Substitutions in a nanobody against a peptidase C39 domain-containing protein

Target sequence: MWIKYNANPVANRVEDCAIRAVAVALDISWEYAFDLIAKNAKEMGNVMHSNAVFGSVLRQHGFKRFIVPNSCPDCYSLIDFCMDNPEGVYVVGLDSHVVAVIDGNYIDTWDSGNEIPIYYWKEIENGI

Starting nanobody: EVQLVESGGGVVQPGRSLRLSCAASGFIFSRRVMSWVRQAPGKGLEWIGDISRFGLTEYNPSLKSLVTISRDDSTNTLYLQMNSLRAEDTAIYYCAKRHGVLPGEYDLWGKGTLVTVSS

Predicted starting complex, target first:
């Protein structure tokens, strides 16, 4: 289910989806997520919106990356992903967009539910 | 029987320190964001800070230099360390568990513990 939420306290129109997704997934403020990503960006010599950079923050907090094998026209949507994953914390990579999913809810500033996942990060809890 | 029980409140002199505890039961404490909130006499609720399931802390900017939140997931206990207490810190202190996936929604509160800062 879509939950409309913008973690960015300025609420401006910027390309901050990685920061918003990390903030929601780690359950921290947008400012704190910004600081974590910026630190890793500087250490890696890369931009903050790079998949490698914000992904490294997620990896440091117990997330593991998985590829979504998607073959259109039988497209597997973000809504479908949420229905199949009713429990847990995820950060889902879409075409040029990233969104947090918590317990089958995608948390985004617009209804991204028909967009197509290409990868996701899953929080790995206690092994099994 | 989901429950939060604060302790450690009492009368304390200005300039002293105090550590409050919150014992949790009936839910998986290690998976939850926990918060401290206070209410001074005749005032509204004031958020003190949060601690994530990863131990990442955030504080009310006006209190940031005076408080430290920690958690011990092995004993299901949340802590609030307060330093350099002032008369305006007199309040009932509550711990709270977040309700939903969004910040600021709490579904379980403790009874509170009273802290009185008085000479």
């Amino acid at each position: 289910m879509w939950i409309k939420y913008n973690a960015n306290p300025v609420a401006n129109r910027v390309e901050d989806c990685a920061i918003r997704a990390v903030a929601v997934a780690l359950d921290i403020s947008w400012e704190y997520a910004f600081d974590l990503i910026a630190k890793n960006a500087k250490e890696m010599g890369n931009v903050m919106h790079s998949n490698a950079v914000f992904g490294s923050v997620l990896r440091q907090h117990g997330f593991k990356r998985f590829i979504v094998p998607n073959s259109c026209p039988d497209c597997y949507s973000l809504i479908d992903f949420c229905m199949d994953n009713p429990e847990g914390v995820y950060v889902v990579g879409l075409d040029s967009h990233v969104v947090a999913v918590i317990d089958g809810n995608y948390i985004d500033t617009w209804d991204s539910g028909n967009e197509i996942p290409i990868y996701y990060w899953k929080e790995i809890e206690n092994g099994i | 029987e989901v429950q939060l029980v604060e302790s450690g409140g009492g009368v304390v002199q200005p300039g002293r320190s105090l550590r409050l505890s919150c014992a949790a039961s009936g839910f998986i404490f290690s998976r939850r964001v926990m918060s401290w909130v206070r209410q001074a006499p005749g005032k509204g609720l004031e958020w003190i800070g949060d601690i994530s399931r990863f131990g990442l802390t955030e504080y009310n900017p006006s209190l940031k230099s005076l408080v430290t939140i920690s958690r011990d997931d092995s004993t299901n206990t949340l802590y609030l360390q307060m330093n350099s207490l002032r008369a305006e810190d007199t309040a009932i202190y509550y711990c709270a568990k977040r309700h939903g996936v969004l910040p600021g929604e709490y579904d379980l509160w403790g009874k509170g513990t009273l802290v009185t800062v008085s000479s």

The modelled site on the peptidase C39 domain-containing protein centred on target residues Ala25 to Tyr32. The nanobody's CDR2 loop lay along this stretch and also reached target His61 and Glu123. CDR1 met target Asp27 and Glu125, while CDR3 met target Asp27, Ile3, Tyr5 and Ile102. Numbering is sequential along each chain and follows no antibody scheme. All structures and effects were computed, and none was measured experimentally. Each mutant was compared with the baseline, the best design up to that point.

1. Leucine in place of Phe54, in CDR2, was predicted to destabilize the complex. The phenyl ring had rested against target Leu26 and His61. The mutant could not be placed reliably on the target, so its contacts were unknown, but a smaller, nonaromatic side chain may have covered this patch less well.

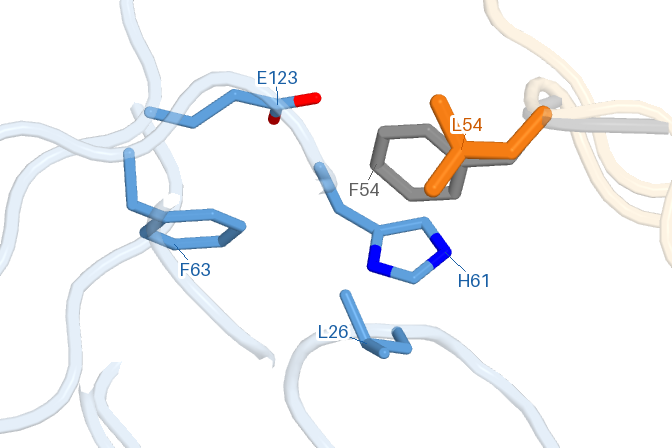
Leucine in place of Phe54 near target Leu26, His61 and Phe63, with the old side chain gray, the new one orange and target residues blue. In every panel, a dashed line is a polar contact in that particular model; some don't hold up in repeat predictions, and the text doesn't count them.

2. Arginine in place of Gly100, in CDR3, was predicted to stabilize the complex greatly. Glycine had made no lasting contact, whereas arginine lay against target Asp103 and formed a salt bridge with it, the likely source of the gain. Binder Val101 also gained contacts with target Asp103 and Asn105, although binder Leu56 and Leu102 lost some packing. This mutant became the baseline.

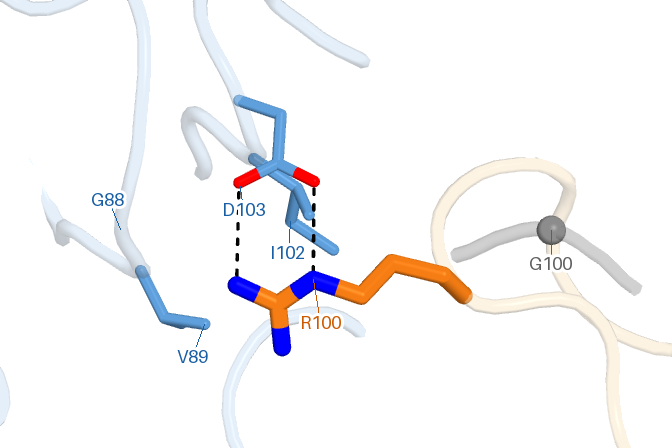
Arginine in place of Gly100, with target Val89, Ile102 and Asp103.

3. Tyrosine in place of Val33, in CDR1, was predicted to destabilize the complex severely. Valine had sat against target Asp27, and no dependable arrangement emerged for the mutant. The large ring probably did not fit the available space.

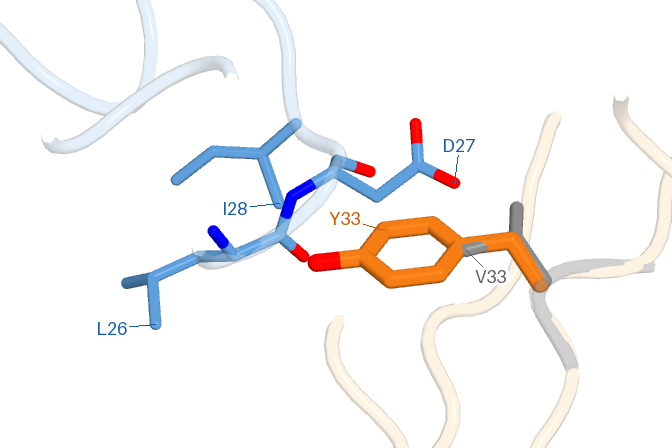
Tyrosine in place of Val33, with target Leu26, Asp27 and Ile28.

4. Threonine in place of Val33 was predicted to stabilize the complex and was carried forward. Threonine is close to valine in shape, but its hydroxyl hydrogen-bonded to target Asp27, which valine had only touched. A small polar group appeared to suit this acidic neighbour better. Binder Leu56 also regained its contact with target Ile28.

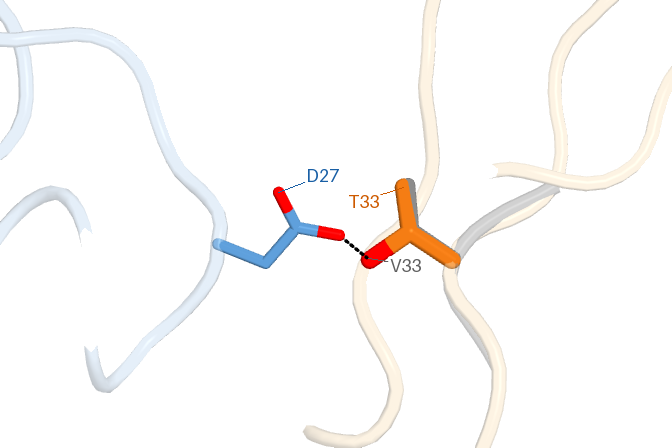
Threonine in place of Val33, beside target Asp27.

5. With lysine in place of Arg53, in CDR2, the complex was predicted to be destabilized. Arginine had combined a salt bridge to target Glu123 with a hydrogen bond to the backbone of target Ala25. Lysine paired with both Glu123 and Glu125 but lost the backbone bond, and binder Leu102 came away from target Ile3. Positive charge alone seemed unable to replace arginine's branched hydrogen-bonding group.

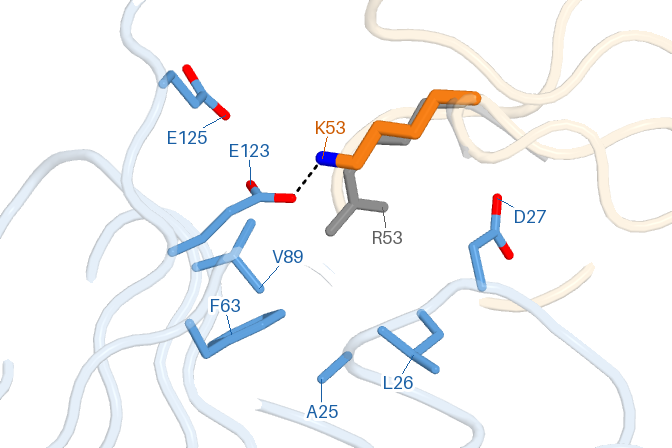
Lysine in place of Arg53, with target Ala25, Glu123 and Glu125.

6. Isoleucine in place of Leu102, in CDR3, left predicted stability about the same, so leucine stayed. The contact with target Ile3 disappeared, as did the packing of binder Arg31 against target Glu125, while binder Val101 gained a contact with target Ile102. Either these shifts offset each other or they mattered little.

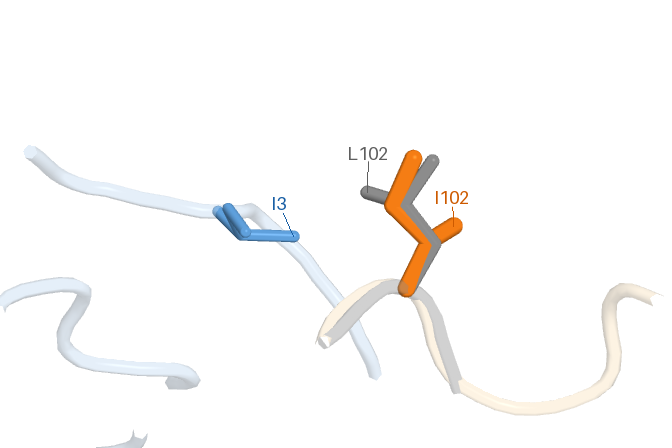
Isoleucine in place of binder Leu102, near target Ile3.

7. Lysine in place of Arg32, glutamate in place of Arg53 and lysine in place of Arg100 were together predicted to destabilize the complex greatly. Binder position 32 had no steady contact before or after, and Lys100 kept the salt bridge to target Asp103. Glu53 lost both of arginine's interactions and brought a negative charge close to target Glu123. That repulsion was a plausible cause, though it was not tested alone.

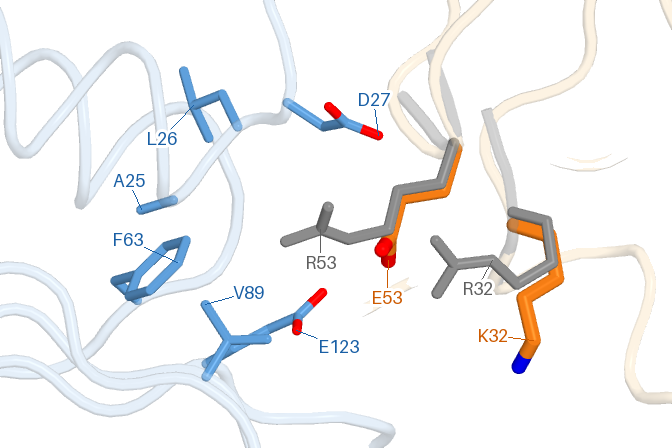
Glutamate in place of Arg53 and lysine in place of Arg32, with target Ala25, Asp27 and Glu123.

8. Threonine in place of Glu58, in CDR2, was predicted to destabilize the complex strongly. Glutamate had hydrogen-bonded to both the backbone and side chain of target Ser29 and had lain against target Tyr32. Threonine only grazed these residues and was probably too short to make the bonds. Binder Pro103 also lost a contact with target Ile107.

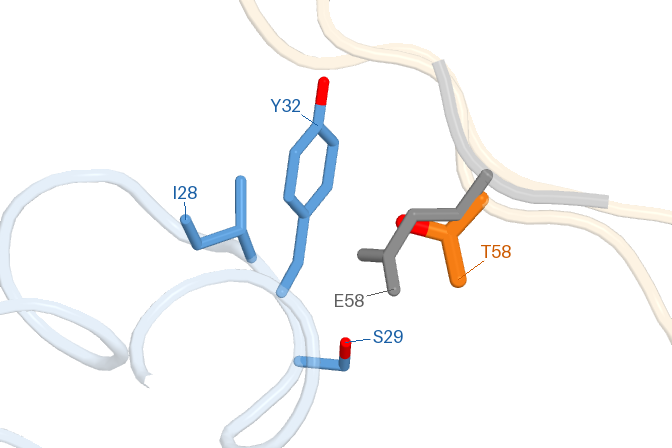
Threonine in place of Glu58, with target Ile28, Ser29 and Tyr32.

9. Lysine in place of Ser52, methionine in place of Leu56 and tryptophan in place of Glu58 were jointly predicted to destabilize the complex severely. In the baseline, Ser52 had skimmed target residues 26 to 28, Leu56 had covered target Ile28 and Tyr32, and Glu58 had bonded to target Ser29. The mutant's placement was uncertain. Crowding in CDR2 and loss of the carboxylate could both have contributed.

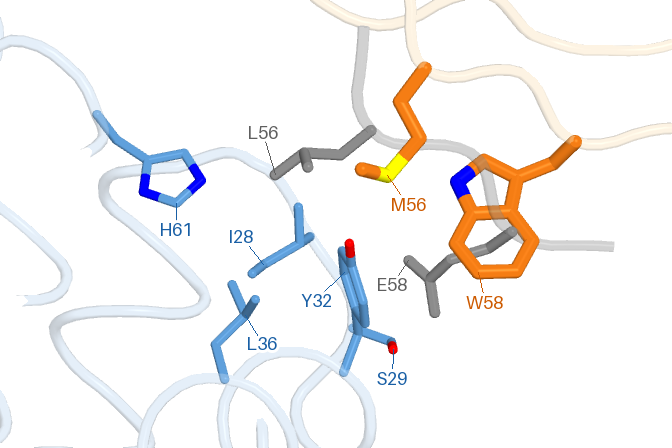
Methionine in place of Leu56 and tryptophan in place of Glu58, with target Ile28, Ser29 and Tyr32.

10. Asparagine in place of Pro103, in CDR3, was predicted to destabilize the complex greatly. Proline had nestled against target Tyr5 and Ile107, and the mutant gave no trustworthy model. A flexible polar residue may have sacrificed both this nonpolar contact and the loop shape set by proline.

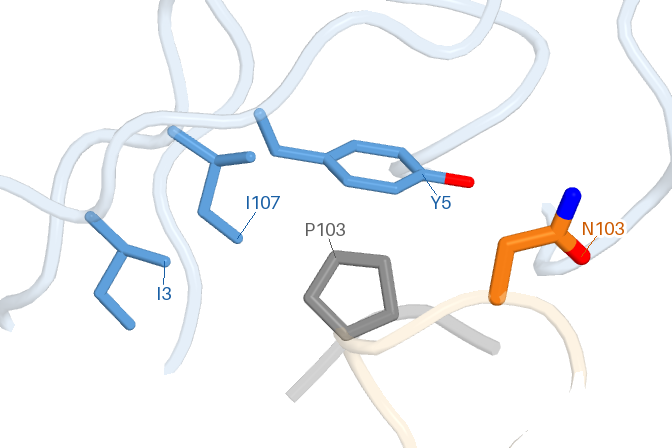
Asparagine in place of binder Pro103, with target Ile3, Tyr5 and Ile107.

11. Valine in place of Leu56 was predicted to destabilize the complex. Both side chains touched target Ile28 and Tyr32, so the local contacts did not explain the result, though the shorter valine may have filled the space less fully. Elsewhere, binder Arg31 lost its packing against target Glu125.

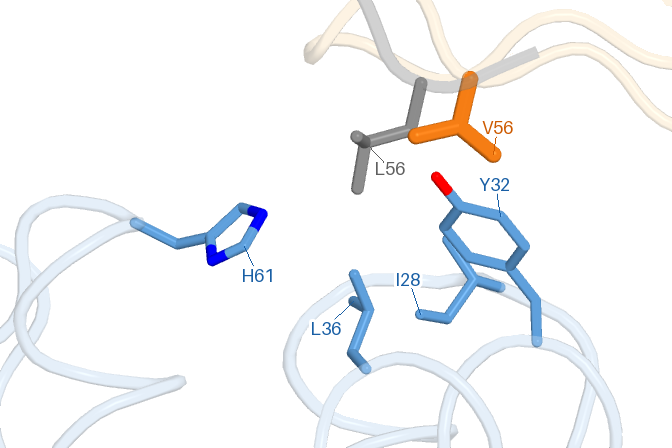
Valine in place of Leu56, with target Ile28, Tyr32 and Leu36.

12. Histidine in place of Arg32, threonine in place of Glu58 and tyrosine in place of Arg100 were predicted to destabilize the complex strongly. No reliable binding geometry was found. Arg32 had lacked a steady partner, but Glu58 had held target Ser29 and Arg100 had paired with target Asp103. Thr58 had been very unfavorable alone and may have been enough to explain the loss.

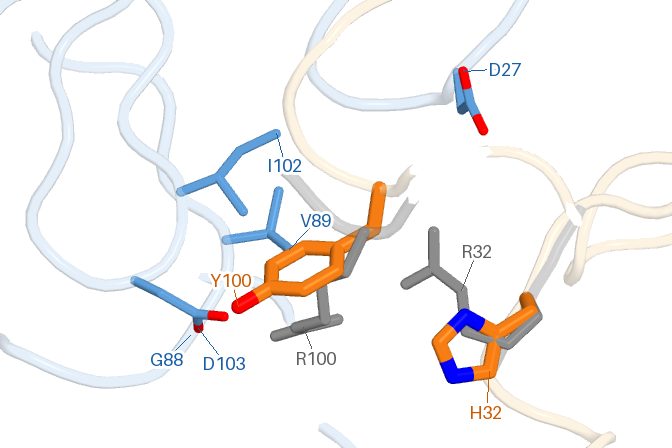
Tyrosine in place of Arg100 and histidine in place of Arg32, with target Asp27, Ile102 and Asp103.

13. Aspartate in place of Arg31, glutamine in place of Arg32 and asparagine in place of Ser52 were together predicted to stabilize the complex, and all three entered the baseline. Where serine had only brushed the target, Asn52 hydrogen-bonded to the backbone of target Leu26. Neither Asp31 nor Gln32 made a lasting contact. The salt bridge from Arg31 to target Glu125 was lost, as was the contact of binder Pro103 with target Ile107. The new bond may have outweighed these losses, but no substitution was isolated.

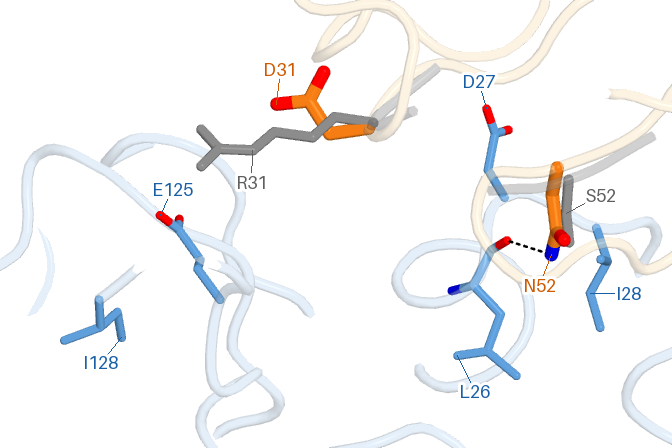
Asparagine in place of Ser52 and aspartate in place of Arg31, with target Leu26, Asp27 and Glu125.

14. With isoleucine in place of Asn52, leucine in place of Arg53 and histidine in place of Arg98, the complex was predicted to be greatly destabilized. The original side chains had bonded to the target backbone at Leu26 and Ala25 and paired with target Glu123 and Asp27. The mutant could not be positioned with confidence, plausibly because so much of this polar network was removed at once.

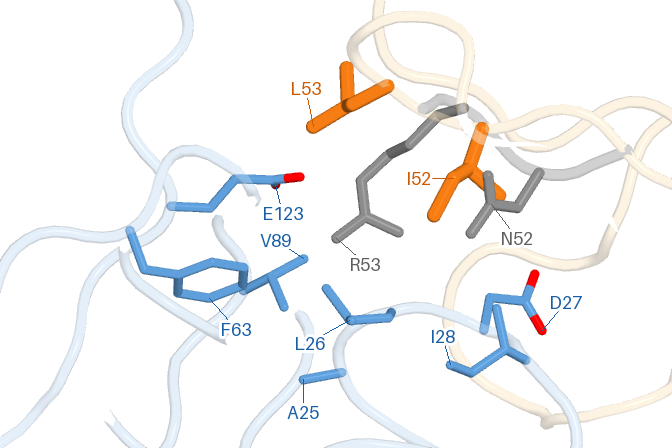
Leucine in place of Arg53 and isoleucine in place of Asn52, with target Ala25, Leu26 and Glu123.

15. Serine in place of Thr57, in CDR2, was predicted to be roughly neutral and was not kept. Both residues made only glancing contact with target Tyr32, suggesting that threonine's methyl group contributed little.

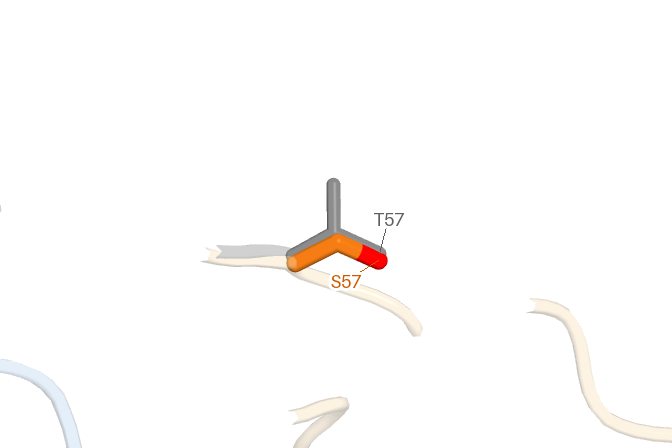
Serine in place of Thr57, with no target residue near enough to be drawn.

16. Lysine in place of Arg98, in CDR3, made no appreciable difference to predicted stability, and arginine remained. Lysine preserved the salt bridge to target Asp27, so either positive side chain seemed sufficient here.

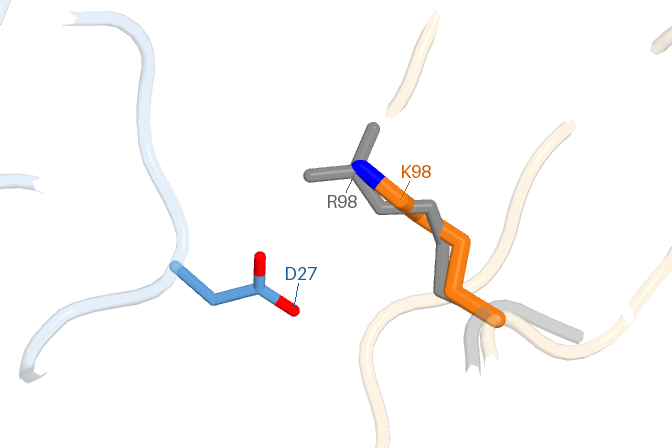
Lysine in place of Arg98, beside target Asp27.

17. Valine in place of Arg53, isoleucine in place of Leu56 and aspartate in place of Glu58 were predicted to destabilize the complex severely. Ile56 still lay against target Ile28 and Tyr32. Val53, however, lost the bonds to target Ala25 and Glu123, and Asp58 scarcely reached target Ser29 despite keeping the negative charge. Either loss, or both, could have been responsible.

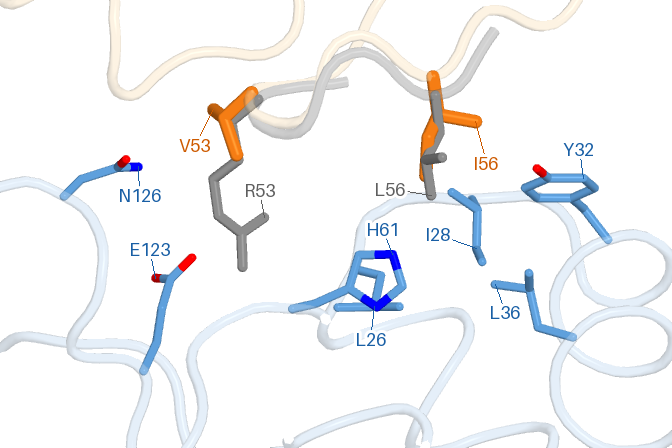
Isoleucine in place of Leu56 and valine in place of Arg53, with target Ile28, Tyr32 and Glu123.

The best design was mutant 13, which differed from the start by Asp31, Gln32, Thr33, Asn52 and Arg100. Its interface was modelled with confidence, and its complex was predicted to be far more stable than the starting one.

Final nanobody: EVQLVESGGGVVQPGRSLRLSCAASGFIFSDQTMSWVRQAPGKGLEWIGDINRFGLTEYNPSLKSLVTISRDDSTNTLYLQMNSLRAEDTAIYYCAKRHRVLPGEYDLWGKGTLVTVSS

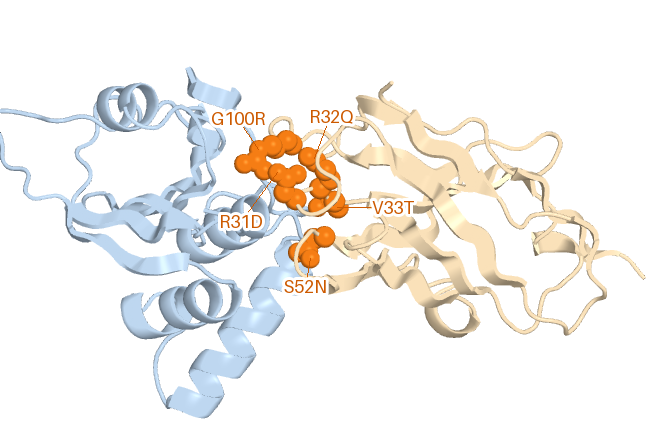
The whole final complex, with the target pale blue, the nanobody pale orange and the side chains that differ from the start as orange spheres.

Overall, the predictions favored a binder that met the target's acidic residues with well-placed positive charges: Arg100 at target Asp103, arginine or lysine at position 98 facing target Asp27, and Arg53 at target Glu123. Position 53 preferred arginine, which also reached the target backbone at Ala25. Not every salt bridge was needed, since the best design lacked the one from position 31.

They also favored hydrogen-bonding side chains of suitable length, namely Glu58 at target Ser29 and Thr33 at target Asp27. Asn52 at the backbone of target Leu26 fitted this pattern, although it was favored only as part of a combination. The preferred nonpolar contacts were binder Phe54 against target Leu26 and His61, binder Leu56 against target Ile28 and Tyr32, and binder Pro103 against target Tyr5. Binder positions 57 and 102 tolerated conservative substitutions.

In the binder, the predictions argued against a bulky ring at 33, smaller side chains at 54, 56 and 58, asparagine at 103, and replacing Arg53, whether with lysine or, in the combinations tried, with an acidic or nonpolar residue.